Scientist: The target is the transcription modulator YdgT from Mixta: MTTQDYLLKFRKVNTSESLEKLFDHLNYSLTDDQELMNMYRAADHRRAELVSGGRLFNLGEVPKSVWRYVI

The starting binder is this nanobody: QVQLVESGGGLVQAGDSLTLSCAASGRTVSTYAMGWFRQHPGKEREFVASILWIRDLTYYADSVKGRFTISRDDVKNMVYLQMNSLKPEDTAVYYCAASDSYRLFFVEEGYKYWGQGTQVTVSS

The two are predicted to dock like this:
């Protein structure tokens, strides 16, 4: 699965709590290094969408100012 | 506190290689990743590469992929950036950074601890 594929999977949940539960499950179950990295990139992207009131961004298009709110 | 000290910067010619080193020291704190960032004059700092403690996963900015390699030495608390096939556009101040969070490994906002930077200048 690509980063975009994992992003679509994460977009099926709409709270930080449900996002982190799905992340923890995938982090435990994935064994392929590239799959895991793709998943990590998608999770950060979805975290940024959720702190932006659920606004959706294309990959690579999260505004730089948004990242400070994810922390 | 974690203290980070970069070394290995300098003046080189296009096509040359250079290895940057980052020594981590100070208070024992669990970190989850280290990264390299760079800043061109008058521009915002940009991501170059990261290495995650999870399975030593590495990730690279597109502009350096295939030319740069990040690696670490756990025993020495060192992180390295091997830079091959250097280009004038690689000229920047390079910063080592460390994360104490298990997220945001690919953007500067996820990194709490920073070195003072080392200058890399690549002449044509």
């Amino acid at each position: 699965m690509t980063t975009q594929d994992y992003l679509l999977k994460f977009r099926k949940v709409n709270t930080s709590e449900s996002l982190e539960k799905l992340f923890d499950h995938l982090n435990y179950s994935l064994t392929d290094d590239q799959e895991l990295m793709n998943m990590y990139r998608a999770a950060d992207h979805r975290r940024a969408e959720l702190v932006s009131g659920g606004r959706l961004f294309n990959l690579g298009e999260v505004p730089k100012s948004v990242w400070r709110y994810v922390i | 506190q974690v203290q980070l000290v970069e070394s290995g910067g300098g003046l080189v010619q296009a096509g040359d290689s250079l290895t940057l080193s980052c020594a981590a020291s100070g208070r024992t704190v669990s970190t989850y990743a280290m990264g390299w960032f760079r800043q061109h004059p008058g521009k915002e700092r940009e991501f170059v590469a990261s290495i995650l403690w999870i399975r030593d996963l590495t990730y690279y900015a597109d502009s350096v992929k295939g030319r740069f390699t990040i690696s670490r030495d756990d025993v020495k608390n060192m992180v390295y950036l091997q830079m091959n096939s250097l280009k004038p556009e690689d000229t920047a101040v390079y910063y080592c950074a460390a994360s104490d969070s298990y997220r945001l490994f690919f953007v500067e906002e996820g990194y709490k601890y920073w070195g003072q930077g080392t200058q890399v200048t690549v002449s044509s």

How does it sit?

Colleague: Every structure and binding outcome here is computed, not measured. Numbering runs sequentially along each chain, without an antibody scheme. CDR2 lies against the target's T31 to R41 stretch, while CDR3 reaches target residues including E20, M37, D44 and W67.

Scientist: Binder R55 contacts target T31 and forms a salt bridge with D33; binder Y59 touches target M37 and hydrogen-bonds to R41. True or false: R55I with Y59K would outperform the start.

Colleague: False, it is predicted to do far worse, with no reliable placement. Lost polar bonds, or lysine near target R41, could be responsible.

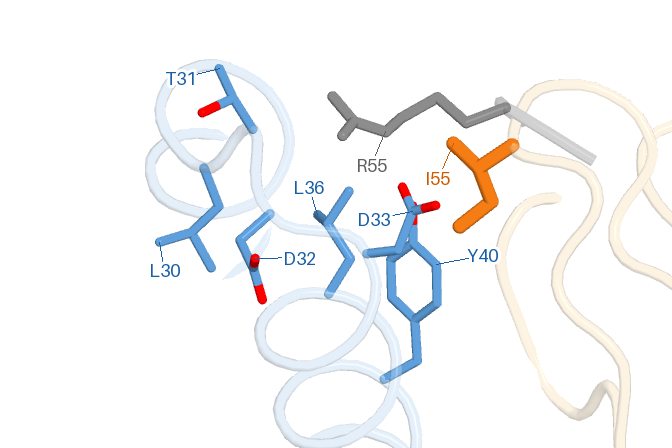
R55I near target T31 and D33, with the old side chain gray, the new orange and target residues blue. Dashes in these pictures mark polar contacts in a single prediction; some don't hold up in repeat predictions, and the text doesn't count them.

Scientist: Binder I54 touches target Y40, and binder L104 sits among target D44, W67, V70 and I71. Tighter or looser after I54M and L104D?

Colleague: Far looser, by prediction, and its position is uncertain. Aspartate probably suits neither those hydrophobic neighbors nor the acidic D44, though I54M may contribute.

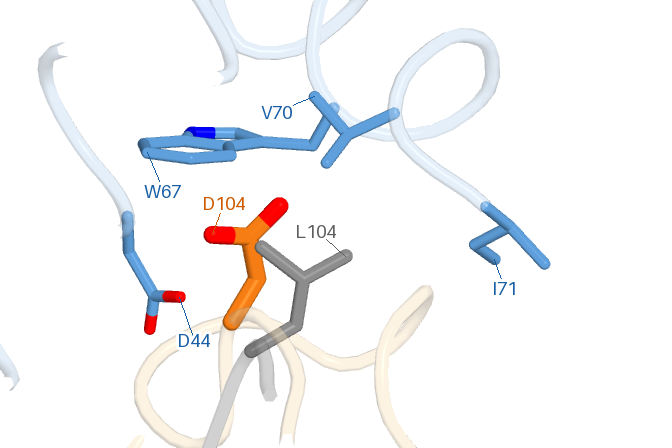
L104D laid onto the earlier pose, by target D44, W67, V70 and I71.

Scientist: Binder F106 rests against target M37, Y40 and R41. Is the binder improved by F106Y, with I54N beside target Y40?

Colleague: It appears not; predicted binding is about the same. The tyrosine hydrogen-bonds to target D44, while the asparagine loses Y40, perhaps offsetting a gain.

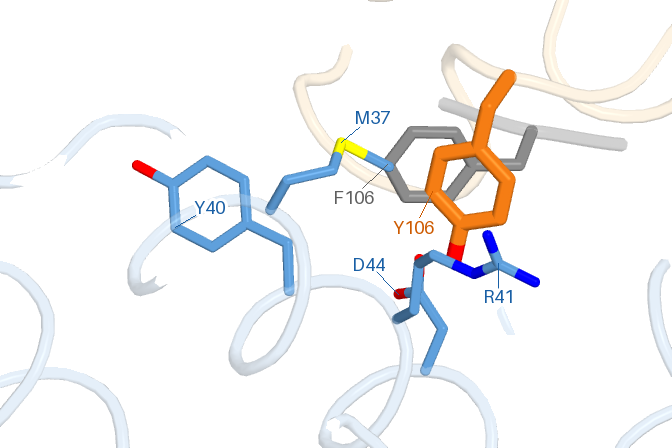
F106Y among target M37, Y40, R41 and D44.

Scientist: True or false: F106Y with R55K, replacing target D33's salt-bridge partner, would outperform the start.

Colleague: True, in the predictions, and this mutant becomes the current lead. Binder K55 bonds to target N27's backbone and touches L36, while binder Y106 again bonds to target D44. Either replacement could help.

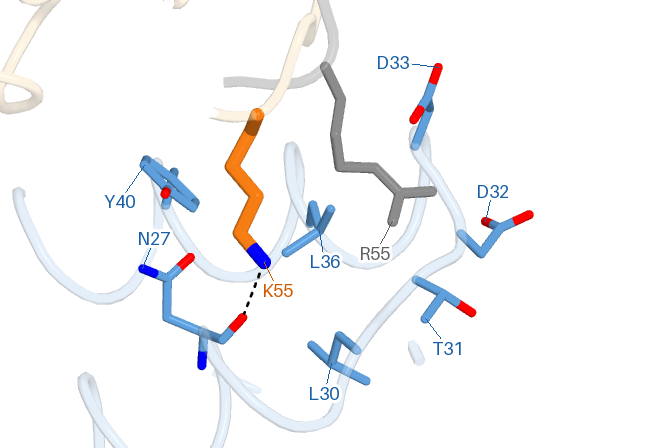
R55K near target N27, D33 and L36.

Scientist: Binder Y59 bonds to target R41, and binder L104's backbone to target D44. Tighter or looser after Y59D and L104P?

Colleague: Much looser is the prediction, with no convincing arrangement. Proline has no backbone hydrogen to donate, and aspartate removes an aromatic ring, so both plausibly hurt.

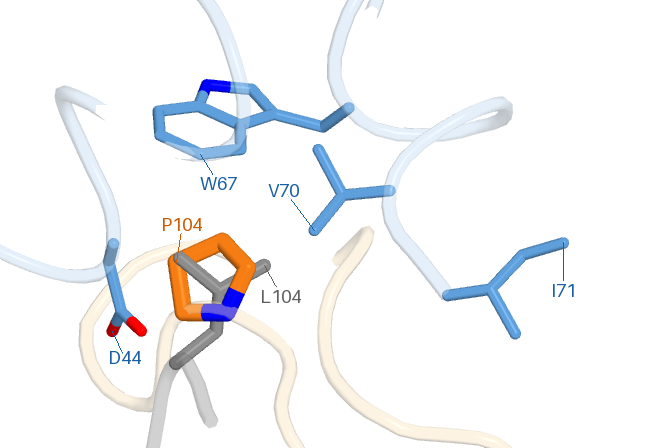
L104P by target D44, W67, V70 and I71.

Scientist: Binder L57 touches target D33, L36 and M37. Binder R103 pairs with target E20 and bonds to V70's backbone, close to the positive R47. Do L57I and R103F improve things?

Colleague: It appears not; modelled binding worsens sharply, and no dependable complex emerges. Phenylalanine can make neither polar bond, which may explain it.

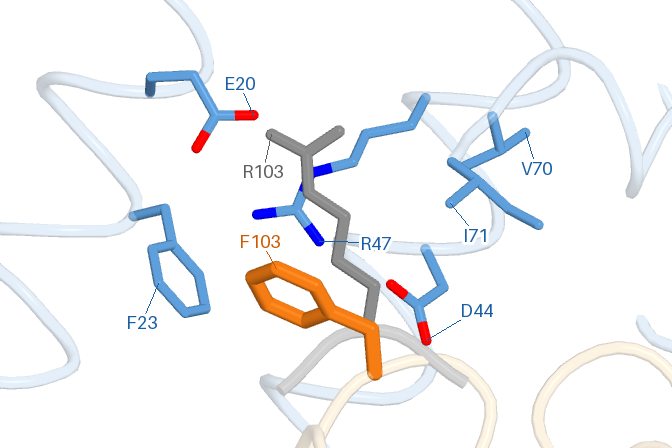
R103F near target E20, R47 and V70.

Scientist: True or false: L57Y and R103E, at those same sites, would beat the current lead.

Colleague: False, they are expected to fall far short, leaving the docking unresolved. Glutamate might suit target R47 but probably repels E20, and the tyrosine may crowd its neighbors.

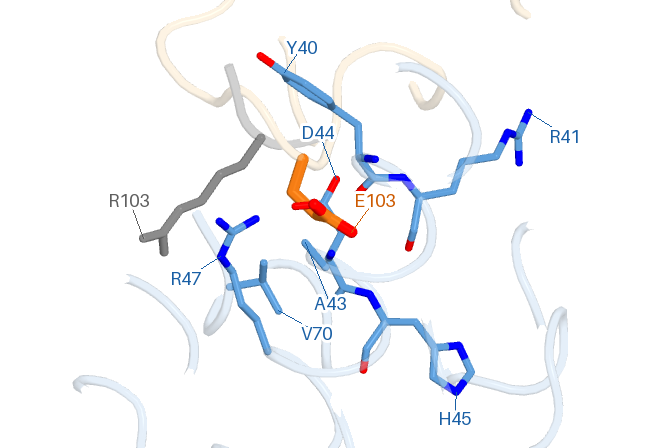
R103E laid onto the earlier pose, near target D44, R47 and V70.

Scientist: Binder Y106 meets target M37, R41 and D44. Tighter or looser after Y106L, with R103N opposite target E20?

Colleague: Far looser, as computed, without a trustworthy fit. Losing both the salt bridge and the hydroxyl is a likely cause.

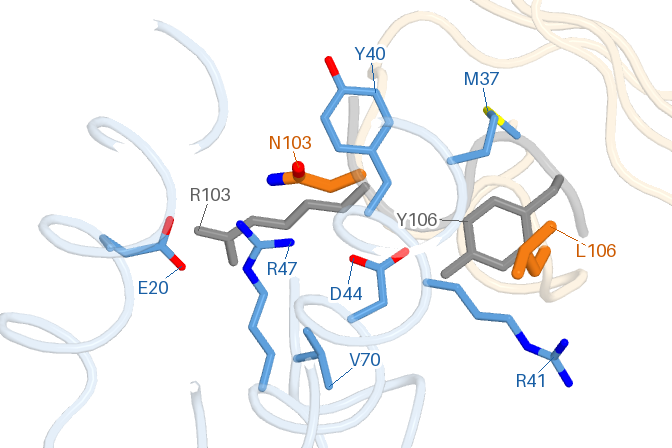
R103N and Y106L near target E20, M37, R41 and D44.

Scientist: Binder L52 touches target Y40. Is the binder improved by L52Y, with Y106G beside target D44?

Colleague: It appears not; predicted binding drops steeply. Binder Y52 adds target M37, and binder G106 bonds to target D44 through its backbone. But the ring's packing is gone, as are hydrogen bonds to target R41 and V70, probably outweighing the gains.

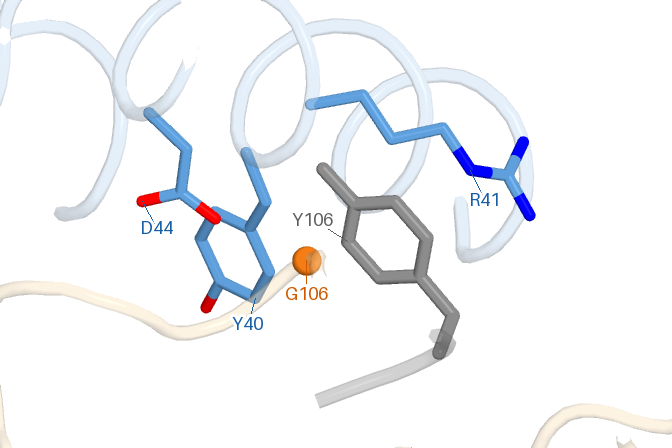
Y106G by target Y40, R41 and D44, with the old binder laid onto the new pose.

Scientist: Binder Y102 touches target F23 and Y40, and binder F105 touches target M37 and Y40. True or false: Y102D with F105W would outperform the current lead.

Colleague: True, it is predicted to, and both carry forward. The aspartate retains only Y40 and the tryptophan only M37, so the contacts don't explain the gain.

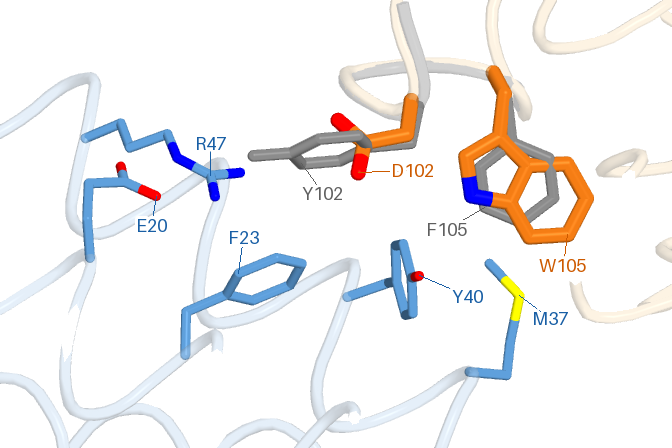
Y102D and F105W near target F23, M37 and Y40.

Scientist: Binder W105 leans on target M37, and binder Y106 still bonds to target D44. Tighter or looser after the reversions W105F and Y106F?

Colleague: Looser, in the model. Binder F105 only grazes target D44, while binder F106 meets target M37, Y40 and R41 without the hydrogen bond. The larger ring, the hydroxyl or both seem useful.

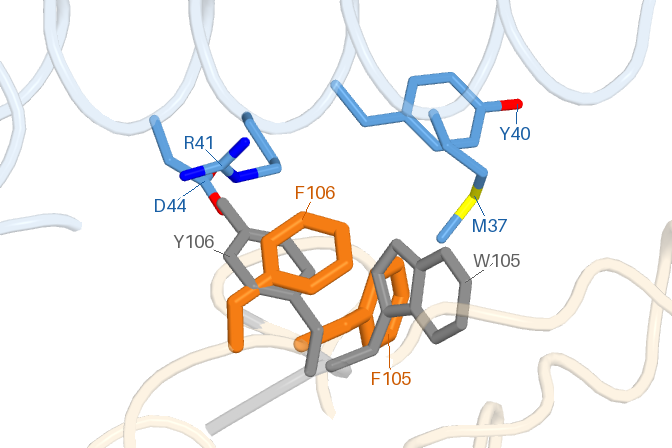
W105F and Y106F by target M37, Y40, R41 and D44.

Scientist: Binder D102 touches target Y40, and binder L104 nestles against target W67, V70 and I71. Do D102V and L104R improve the binder?

Colleague: It appears not; computed binding worsens. Valine reaches target F23. Arginine keeps target D44 and W67 but loses V70 and I71, suggesting that leucine's hydrophobic fit matters.

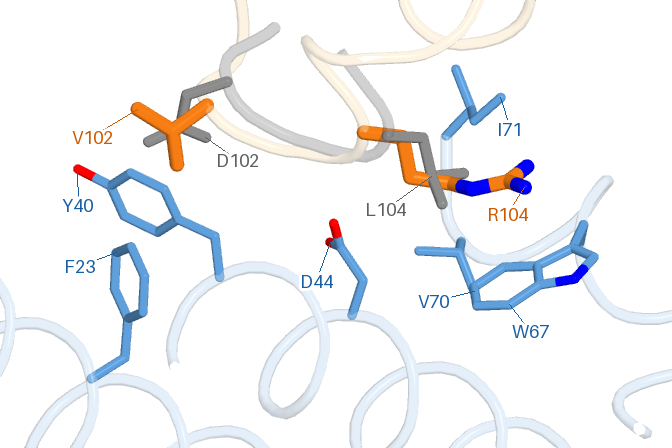
L104R and D102V near target F23, Y40, W67, V70 and I71.

Scientist: Binder V29 has no lasting target contact. True or false: V29S, with D102P beside target Y40, would beat the current lead.

Colleague: False, it is expected to underperform. Neither new residue holds the target, and binder K55 and L57 each lose a contact as others form. Proline may be reshaping CDR3.

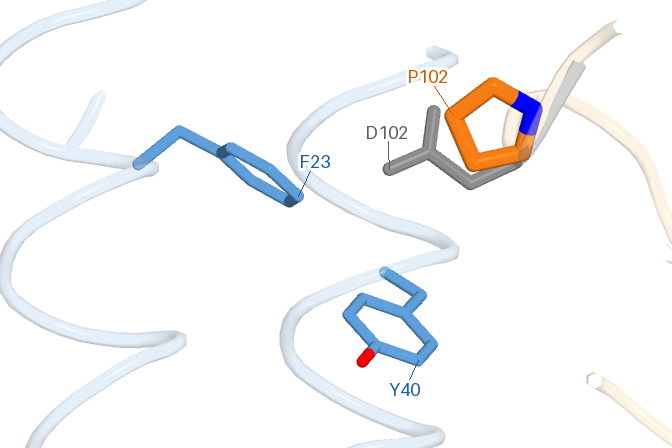
D102P near target F23 and Y40.

Scientist: Binder Y59 now touches just target M37, and binder E109 touches target W67. Tighter or looser after Y59F and E109A?

Colleague: Much looser, by prediction. The phenylalanine moves to target D33, L36 and Y40, and the alanine merely brushes I71. That suggests a shifted binder, though either replacement could cause it.

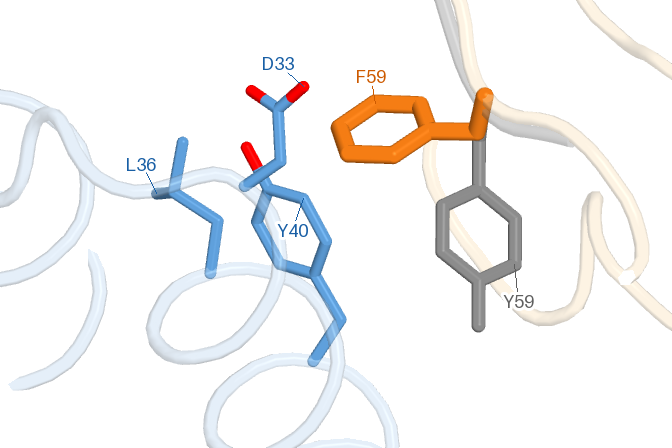
Y59F by target D33, L36 and Y40, with the old binder laid onto the new pose.

Scientist: Binder I54 and V107 have no consistent target contacts in the current lead. Is it improved by I54S and V107R?

Colleague: It appears so in the predictions, and both are kept. Serine skims target Y40, while arginine lies against W67. A positive charge beside an aromatic ring may help, but its effect isn't isolated.

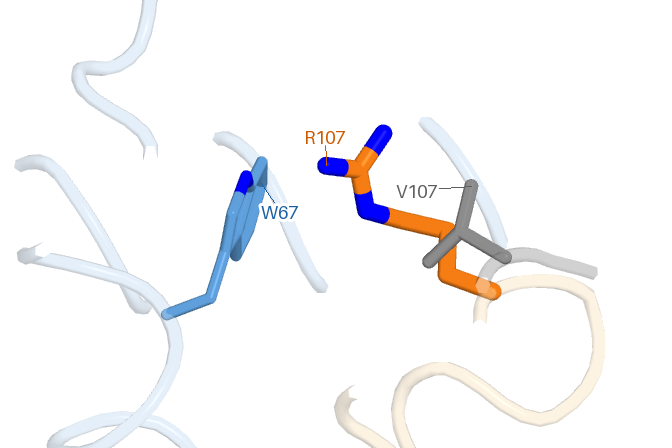
V107R beside target W67.

Scientist: Binder L57 contacts target D33 and L36, and binder Y106 contacts target M37, R41 and D44. True or false: L57G with Y106S would outperform the current lead.

Colleague: False, this mutant is predicted to be far worse and can't be placed with confidence. Such small residues probably leave gaps at both sites.

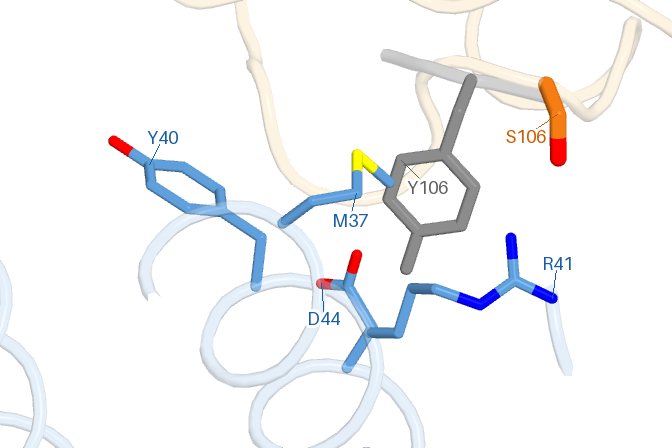
Y106S laid onto the earlier pose, by target M37, Y40, R41 and D44.

Scientist: Neither Y32 nor D100 of the binder steadily engages the target. Tighter or looser after Y32E and D100E?

Colleague: Neither, really, as modelled, so the current lead stays. Both remain off the interface, which probably explains it, although binder D102 loses target Y40.

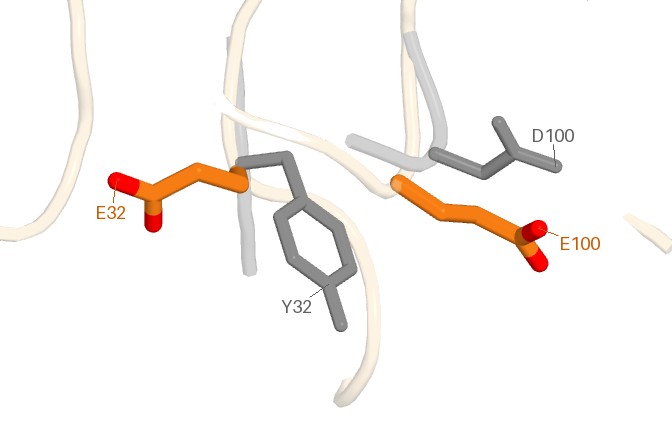
Y32E and D100E, with no target residue close enough to draw.

Scientist: Which design is best overall?

Colleague: The one carrying I54S, R55K, Y102D, F105W, Y106 from the F106Y replacement, and V107R. Its interface is confidently modelled, and its predicted binding is far better than the start's: QVQLVESGGGLVQAGDSLTLSCAASGRTVSTYAMGWFRQHPGKEREFVASILWSKDLTYYADSVKGRFTISRDDVKNMVYLQMNSLKPEDTAVYYCAASDSDRLWYREEGYKYWGQGTQVTVSS

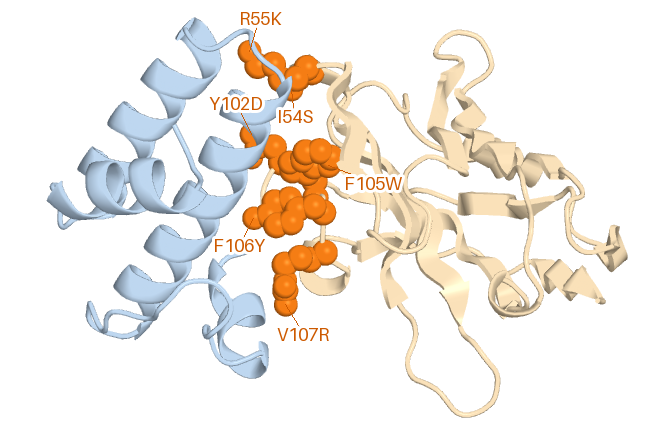
The final complex, with the target pale blue, the binder pale orange and side chains changed from the start as orange spheres.

Scientist: What does this target want from a binder?

Colleague: The predictions favor a CDR3 with arginine at 103 for target E20 and V70's backbone, leucine at 104 for target W67, V70 and I71, and tyrosine at 106 to cover target M37 and R41 while bonding to D44. They also favor binder D102 with W105, around target Y40 and M37, and binder S54 with R107, the latter against target W67. In CDR2, they favor leucines at 52 and 57 for packing, lysine at 55 near target N27, and tyrosine at 59 against target M37 and R41.

The replacements come in pairs, so individual blame is an inference. Still, the predictions argue against losing the binder's arginine at 103, putting charge or proline at 104, removing the ring at 106, or replacing the tyrosine at 59.